The starting design was a nanobody that laid its CDR3 across the strands of a TusA-related sulfurtransferase from Alicyclobacillaceae, with CDR2 and the framework against the adjoining loops.

Target: MDIAEQLVVHRSDAVLSIDAREAIRKGFHPRHEILQMVDEAPVGTLCEIHTPHRPGPLISAIQGMGLNVVTMEVEPGHWRLRAMKM

Starting nanobody: EVQLVESGGGLVQPGGSLTLSCAASGFDLSRYIIAWYRQAPGKKRELVAGITVGDRTFYADSVKGRFTISRDNAKNSVYLQMNSLRAEDTAVYYCAAFNLFSKRPVPWDYWGQGTLVTVSS

Predicted complex (target, then binder):
């Protein structure tokens, strides 16, 4: 099974939106796939990632790419990361 | 009332220069990532240049070395200096403001109405 197929991905108007909530709830660990999409995104893409829990390892990995990452708990069971691809 | 207003567009010959301005009213532009996008007829909107809250800049490959983005927080404005203009730079240019901490749904905190740049003999 392709882990990337478990992600809900939308691309429009310089936005990359990746919803990983269902994949993570099913027990998948899509960090590599998410990081690959962020890495491949054009400069100026607003990357937004949705997770069911605060995704510490993913935050650290995105910071390791040299990007500023902001996190917010939108509501219980829904976390949101934002980073501008540079 | 919250607005972004672009200005400075016009007709220019290839090799010419223009400065675009993006002025904000009703909010503090210094708290935002500001980016210029452009859209030519029949094409998708694409990044041109952006500037972060910390004044780091980023550019599309197609404009590096020709365009310079800057911010003047005292005037609540961002500028795009466009040099060595080419026919392919013809487009409507939009500025947009992104606050990464915003609770608003992604992606659009604010967009301007656009200013037309035409590069033609």

All structures and binding effects here were predicted by computation, not measured. Numbering runs sequentially along each chain, without an antibody scheme.

The binder's Ile33, Phe58 and Phe98 gathered around the target's Met84, while its Tyr37 hydrogen-bonded to the backbone of target Gly44. CDR3 covered the target's Val15, Leu46, Val70 and Met72 and offered backbone hydrogen bonds to Arg80 and Arg82. Each design changed the best nanobody so far, called the reference, and was compared with it.

The first design combined F58L and S102T. Phe58 in CDR2 had packed against the target's Val43, Gly44, Met84 and Met86, and the Ser102 backbone in CDR3 had bonded to target Arg80 and Arg82. The result was a predicted loss, with no reliable pose. Leucine may have covered the methionines less well, though either change could have been responsible.

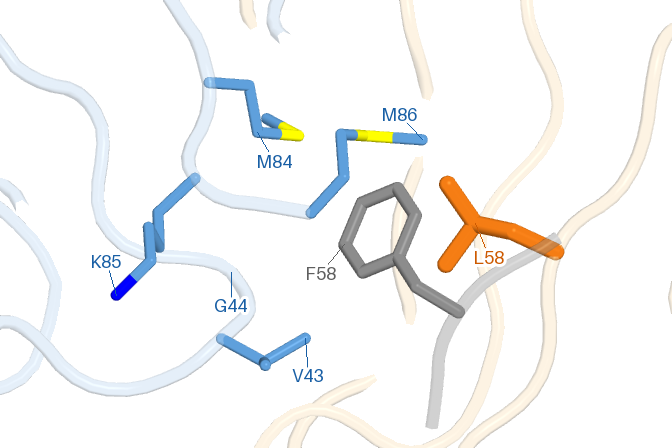
F58L beside target Val43, Met84 and Met86, with the old side chain gray, the new one orange and target residues blue. These views use one predicted model apiece and draw its polar contacts as dashes; the description keeps to bonds found in a majority of the models.

Next came Y59V and R104E. Tyr59 in CDR2 had grazed the target's Val43, and the Arg104 backbone in CDR3 had bonded to target Arg82. Predicted binding fell, and the placement was too uncertain for contacts to explain why.

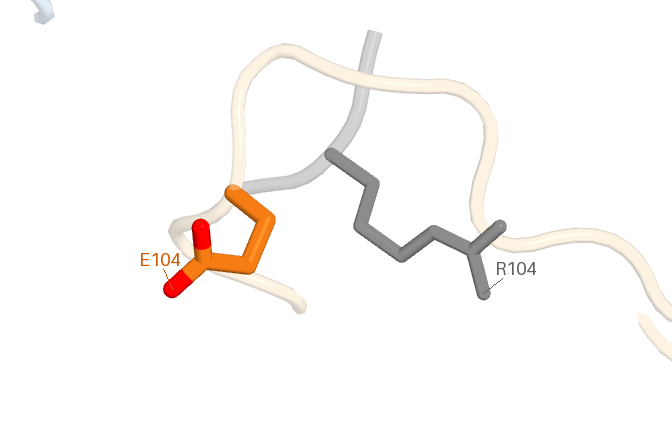
R104E, with no target residue near enough to draw.

K103R and V106T altered CDR3 where Lys103 lay on the target's Met72 and Val106 on its Leu46 and Glu48. The prediction hardly moved. Arg103 kept Met72 and bonded to the backbone of target Val74, while Thr106 only brushed target Arg82, so a new bond may have offset lost packing.

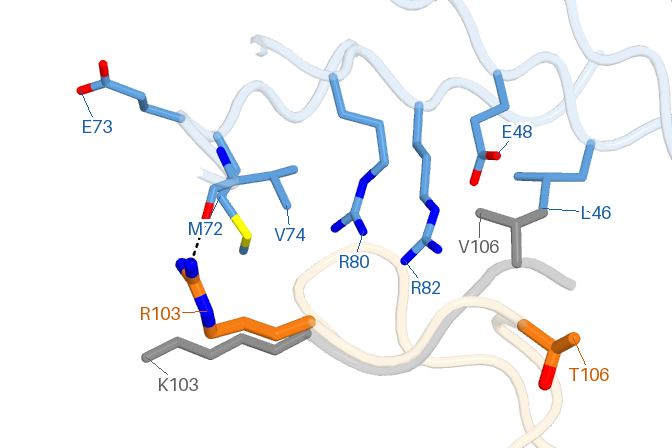
K103R and V106T with target Leu46, Glu48, Met72 and Val74.

K103M alone replaced the same lysine over the target's Met72. It brought neither a predicted gain nor a loss. Methionine packed there too, suggesting that the contact depended on the aliphatic chain more than the charge.

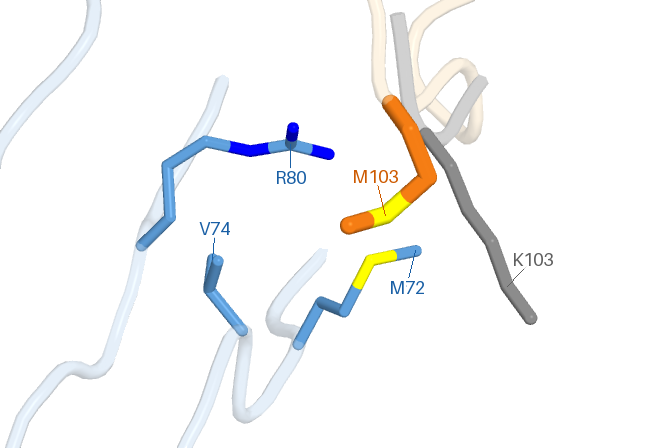
K103M with target Met72, Val74 and Arg80.

L100Y put an aromatic ring in CDR3 where leucine had rested on the target's Val70. A predicted loss followed, without a dependable pose. Tyrosine was perhaps too bulky for that spot.

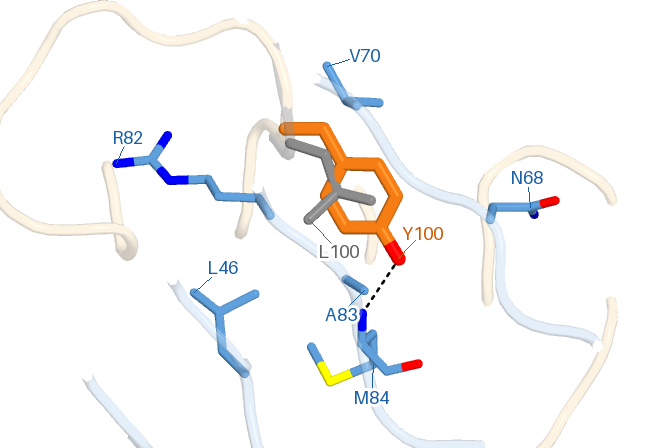
L100Y with target Leu46, Val70 and Arg82.

F58M and W108K replaced the ring on the target's Met84 and Met86 and a CDR3 tryptophan that skimmed its Val15. The predicted loss was large, and the binder could not be placed with confidence. Removing aromatic packing and adding charge near a nonpolar residue could both have contributed.

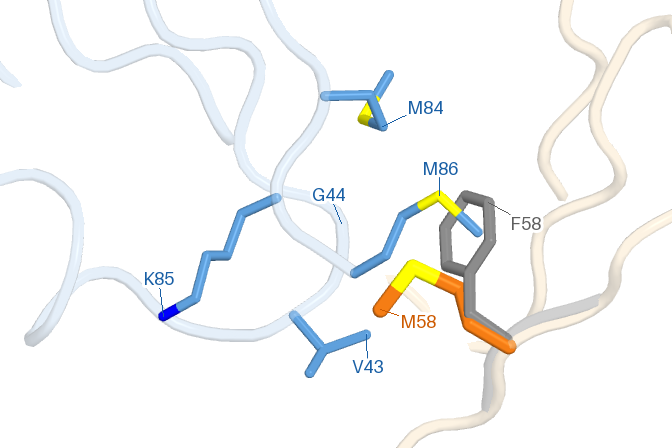
F58M laid onto the earlier pose, with target Val43, Met84 and Met86.

F58Y was paired with L100Y, at the positions covering the target's Met84 and Val70 respectively. This gave a predicted loss and no trustworthy pose. Since L100Y had lost alone, the result said little about a hydroxyl at position 58.

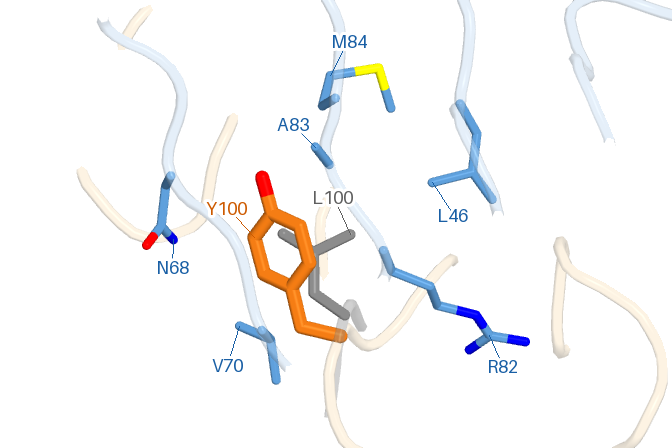
L100Y among target Leu46, Asn68, Val70 and Met84.

N99D, R104L and W108I came together in CDR3. Asn99 had lightly touched the target's Arg82, the Arg104 backbone had bonded to it, and Trp108 had grazed target Val15. Predicted binding stayed about level. Asp99 and Ile108 made only glancing contacts, while the Leu104 backbone bonded to target Arg80 and Arg82, an interaction that apparently needed no arginine on the binder.

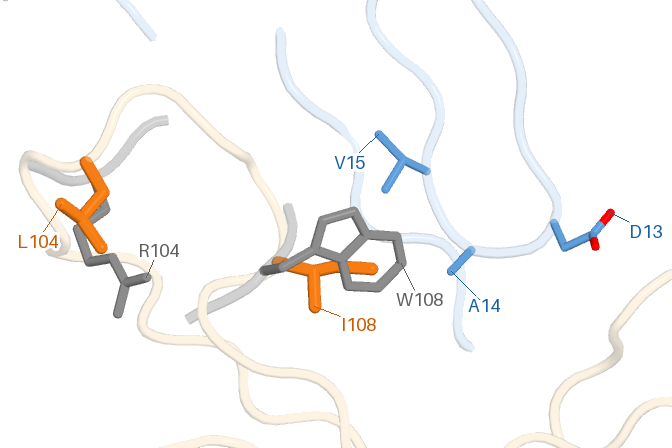
R104L and W108I with target Asp13, Ala14 and Val15.

L100D and F101I changed both binder residues lying on the target's Val70. The design showed a predicted loss, and its pose was unresolved. A carboxylate against valine would plausibly be costly, although its effect was not separated from that of the missing ring.

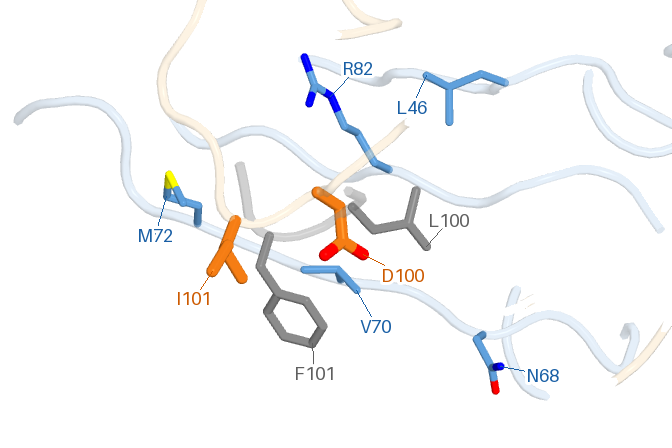
L100D and F101I with target Leu46, Val70 and Met72.

V106S shortened the side chain on the target's Leu46 and Glu48. The prediction was essentially unchanged. Ser106 merely brushed target Arg82, and the binder lost its Tyr37 bond to target Gly44 and its Pro107 packing on target Val15. New bonds, from Arg56 to the target's Gly66 backbone and from the Pro105 backbone to Arg82, may have compensated.

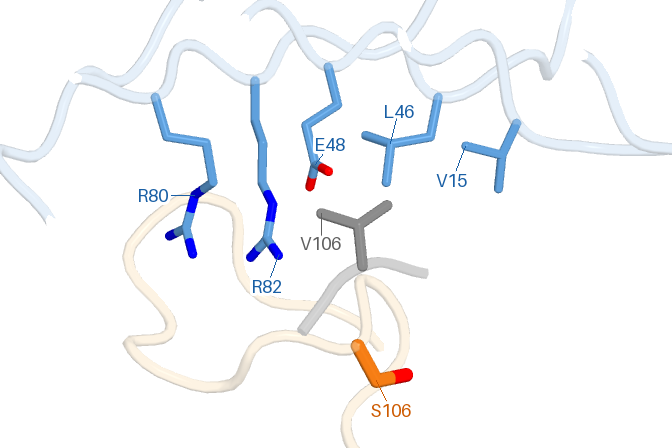
V106S with target Leu46, Glu48 and Arg82.

L100E put an acid in place of the leucine on the target's Val70. Binding was predicted to weaken, and no clear pose emerged. Alongside the tyrosine and aspartate results, this suggested a preference for a moderately sized nonpolar side chain.

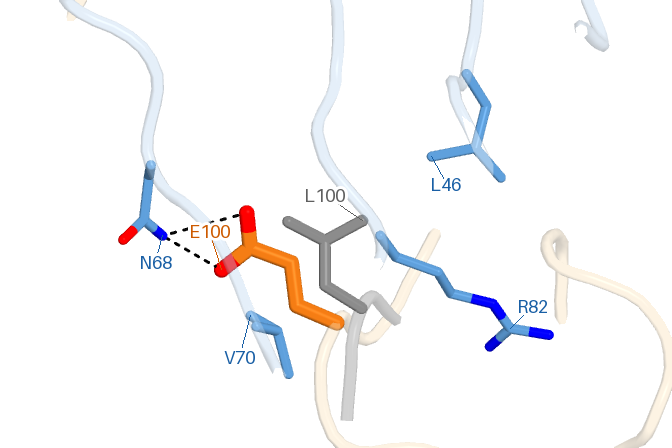
L100E with target Leu46, Asn68, Val70 and Arg82.

N99D, S102Y and W108I were then made, still on the starting design. Asn99 and Trp108 had only skimmed the target's Arg82 and Val15, and the Ser102 backbone had bonded to target Arg80 and Arg82. A large predicted gain made this the reference.

The pose shifted. The Asp99 backbone now bonded to target Arg82, Leu100 reached target Leu46, and Pro105 lay on target Met72 with a backbone bond to Arg80. Tyr102 just grazed target Val70, Ile108 had no steady partner, and the binder's Phe101, Arg104 and Pro107 lost contacts. The benefit probably came from reseating the loop. N99D and W108I had been neutral alongside R104L, but no single change could be credited.

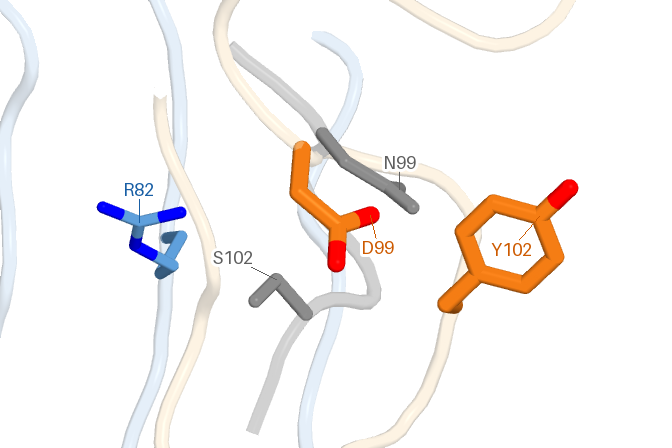
S102Y and N99D near target Arg82, with the old binder laid onto the new pose.

D28T changed a CDR1 residue that had no stable contact with the target. It was neutral in the prediction. Thr28 also stayed clear, consistent with a position outside the interface, though Leu100 came off the target's Val70.

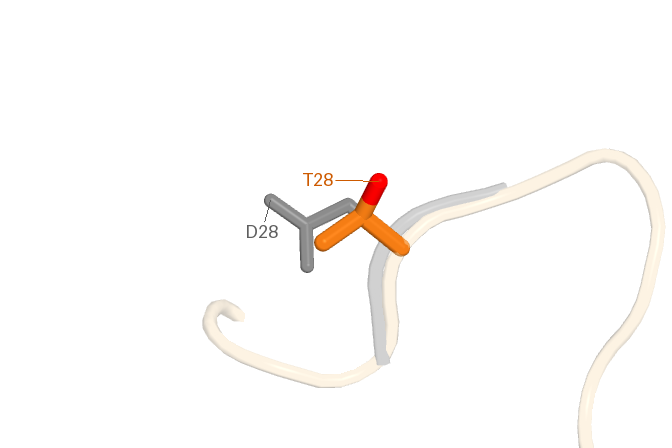
D28T, with no target residue within drawing distance.

R56H and Y102V replaced the CDR2 arginine bonded to the target's Gly66 backbone and the tyrosine grazing its Val70. No clear predicted gain or loss resulted. His56 made no lasting contact, while the Val102 backbone bonded to target Arg80. Phe101 regained target Val70, Pro105 moved from target Met72 to Val74 and Glu75, and Leu100 left target Leu46 and Ala83. These exchanges seemingly balanced, and the reference stood.

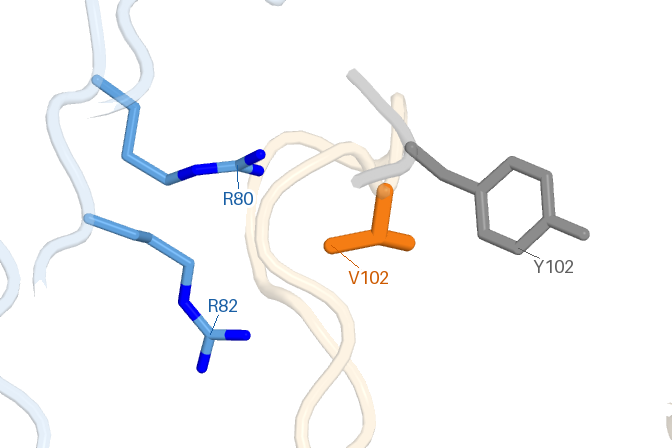
Y102V near target Arg80 and Arg82, with the old binder laid onto the new pose.

D109V removed a CDR3 aspartate that formed a salt bridge with the target's Arg82. It produced a predicted gain and was carried forward. In a shifted pose, Asp99 took over the bridge and Val109 lightly touched target Val15. Phe98 gained target Ala14 and Phe101 target Val70, while Arg45 left target Asp13 and Leu100 left target Leu46. One acid may have sufficed for Arg82, freeing position 109 to face nonpolar surface.

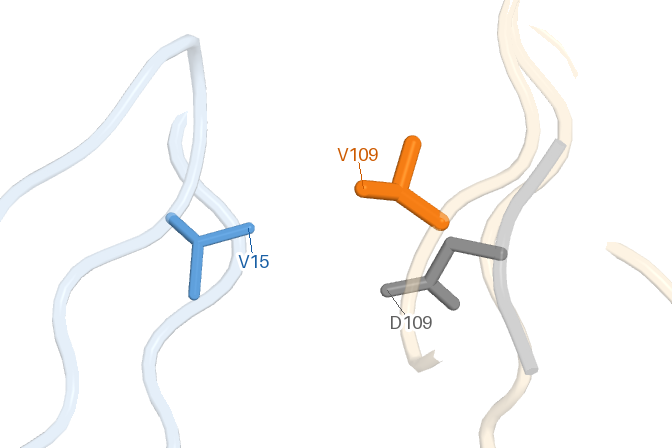
D109V near target Val15, with the old binder laid onto the new pose.

D99W replaced the aspartate that now held the target's Arg82 through both backbone and side chain. The outcome was a predicted loss. Trp99 kept the backbone bond but could not form the salt bridge, the likely cost. Ile108 also lost target Val15 and Glu48, although Leu100 regained target Leu46.

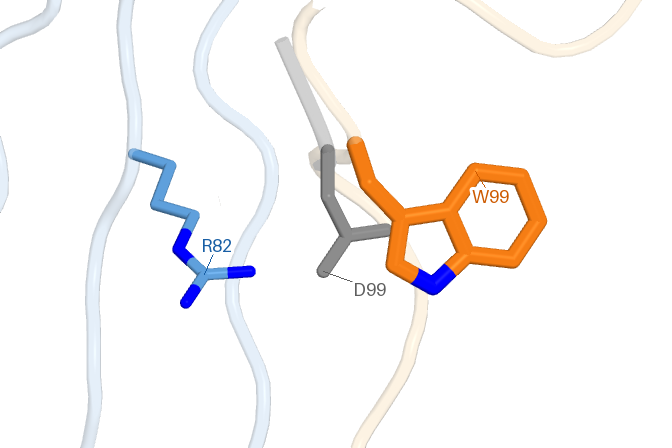
D99W with target Arg82.

I108L moved the branch point of a side chain by then nestled among the target's Val15, Leu46, Glu48 and Arg82. Modelled binding declined. Leucine kept all but Glu48, and Leu100 picked up target Leu46. Isoleucine's shape presumably fitted this patch more closely.

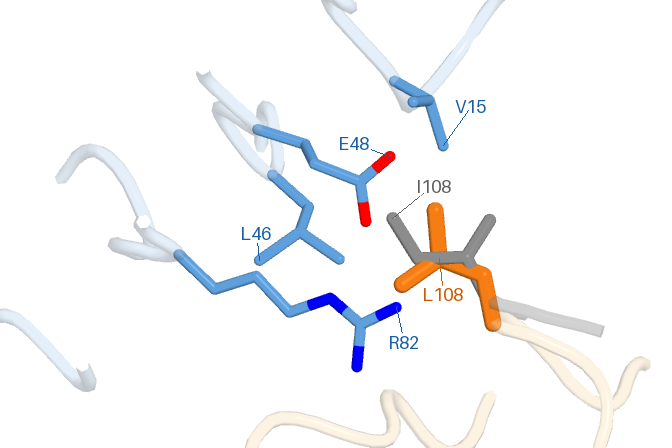
I108L with target Val15, Leu46, Glu48 and Arg82.

D28T returned with Y102S, which restored the original serine. Asp28 had lacked a steady partner, and the Tyr102 backbone had bonded to the target's Arg80. The pair gave a predicted gain and became the reference. Ser102 kept that bond, Thr28 remained free, and Lys103 lost its hold on target Val74, so the contacts did not explain the improvement. Tyrosine was evidently unnecessary for maintaining the earlier gain.

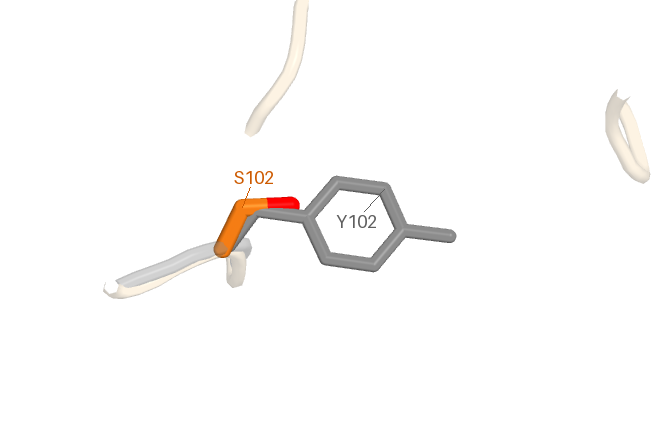
Y102S, with no target residue close enough to show.

F101E and I108S made polar both the residue on the target's Val70 and the one among its Val15, Leu46, Glu48 and Arg82. Together they brought a predicted loss. Glu101 still lay on Val70, but Ser108 scarcely reached its neighbours. The Asp99 salt bridge and Trp111 packing on target Asp13 disappeared, despite added contacts from the binder's Arg45 and Leu100. Ile108 may have helped position Arg82, though the two changes were not separated.

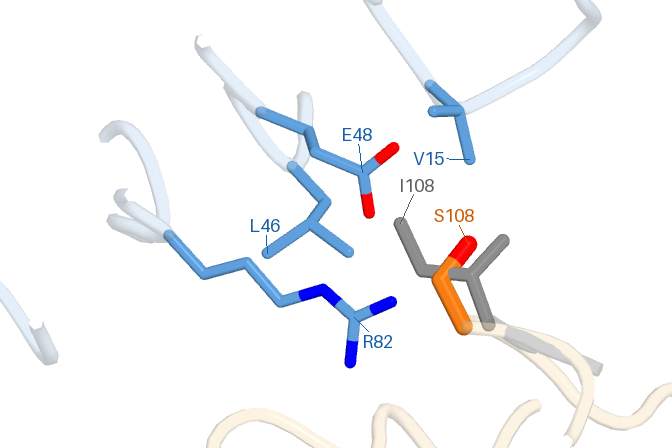
I108S with target Val15, Leu46, Glu48 and Arg82.

The best design overall carried D28T, N99D, W108I and D109V, with a confidently modelled interface and a large predicted gain over the start.

Final nanobody: EVQLVESGGGLVQPGGSLTLSCAASGFTLSRYIIAWYRQAPGKKRELVAGITVGDRTFYADSVKGRFTISRDNAKNSVYLQMNSLRAEDTAVYYCAAFDLFSKRPVPIVYWGQGTLVTVSS

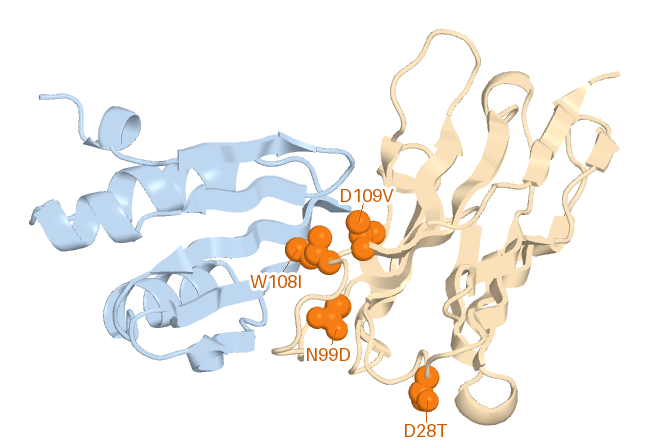
The final complex, with the target pale blue, the binder pale orange and side chains that differ from the start as orange spheres.

Against this target, the predictions favored nonpolar coverage of the strands around one well-placed acid. Binder Asp99 paired with target Arg82, Ile108 packed beside it on target Val15 and Leu46, and position 109 did better as valine than as a second acid. Binder Leu100 and Phe101 covered target Val70, while Ile33 and the rings of Phe58 and Phe98 enclosed target Met84. Framework Tyr37, Leu47 and Trp111 held the target's Asp13, Ala14, Val43 and Gly44.

Backbone bonds from binder positions 100 and 102 served target Arg80, with a small serine sufficient at 102, and a long side chain at 103, charged or not, suited target Met72. The predictions argued against an acid or tyrosine at 100, tryptophan at 99 and leucine at 108. Less certainly, because those changes came in pairs, they also disfavored replacing Phe58 or Phe101 and making position 108 polar.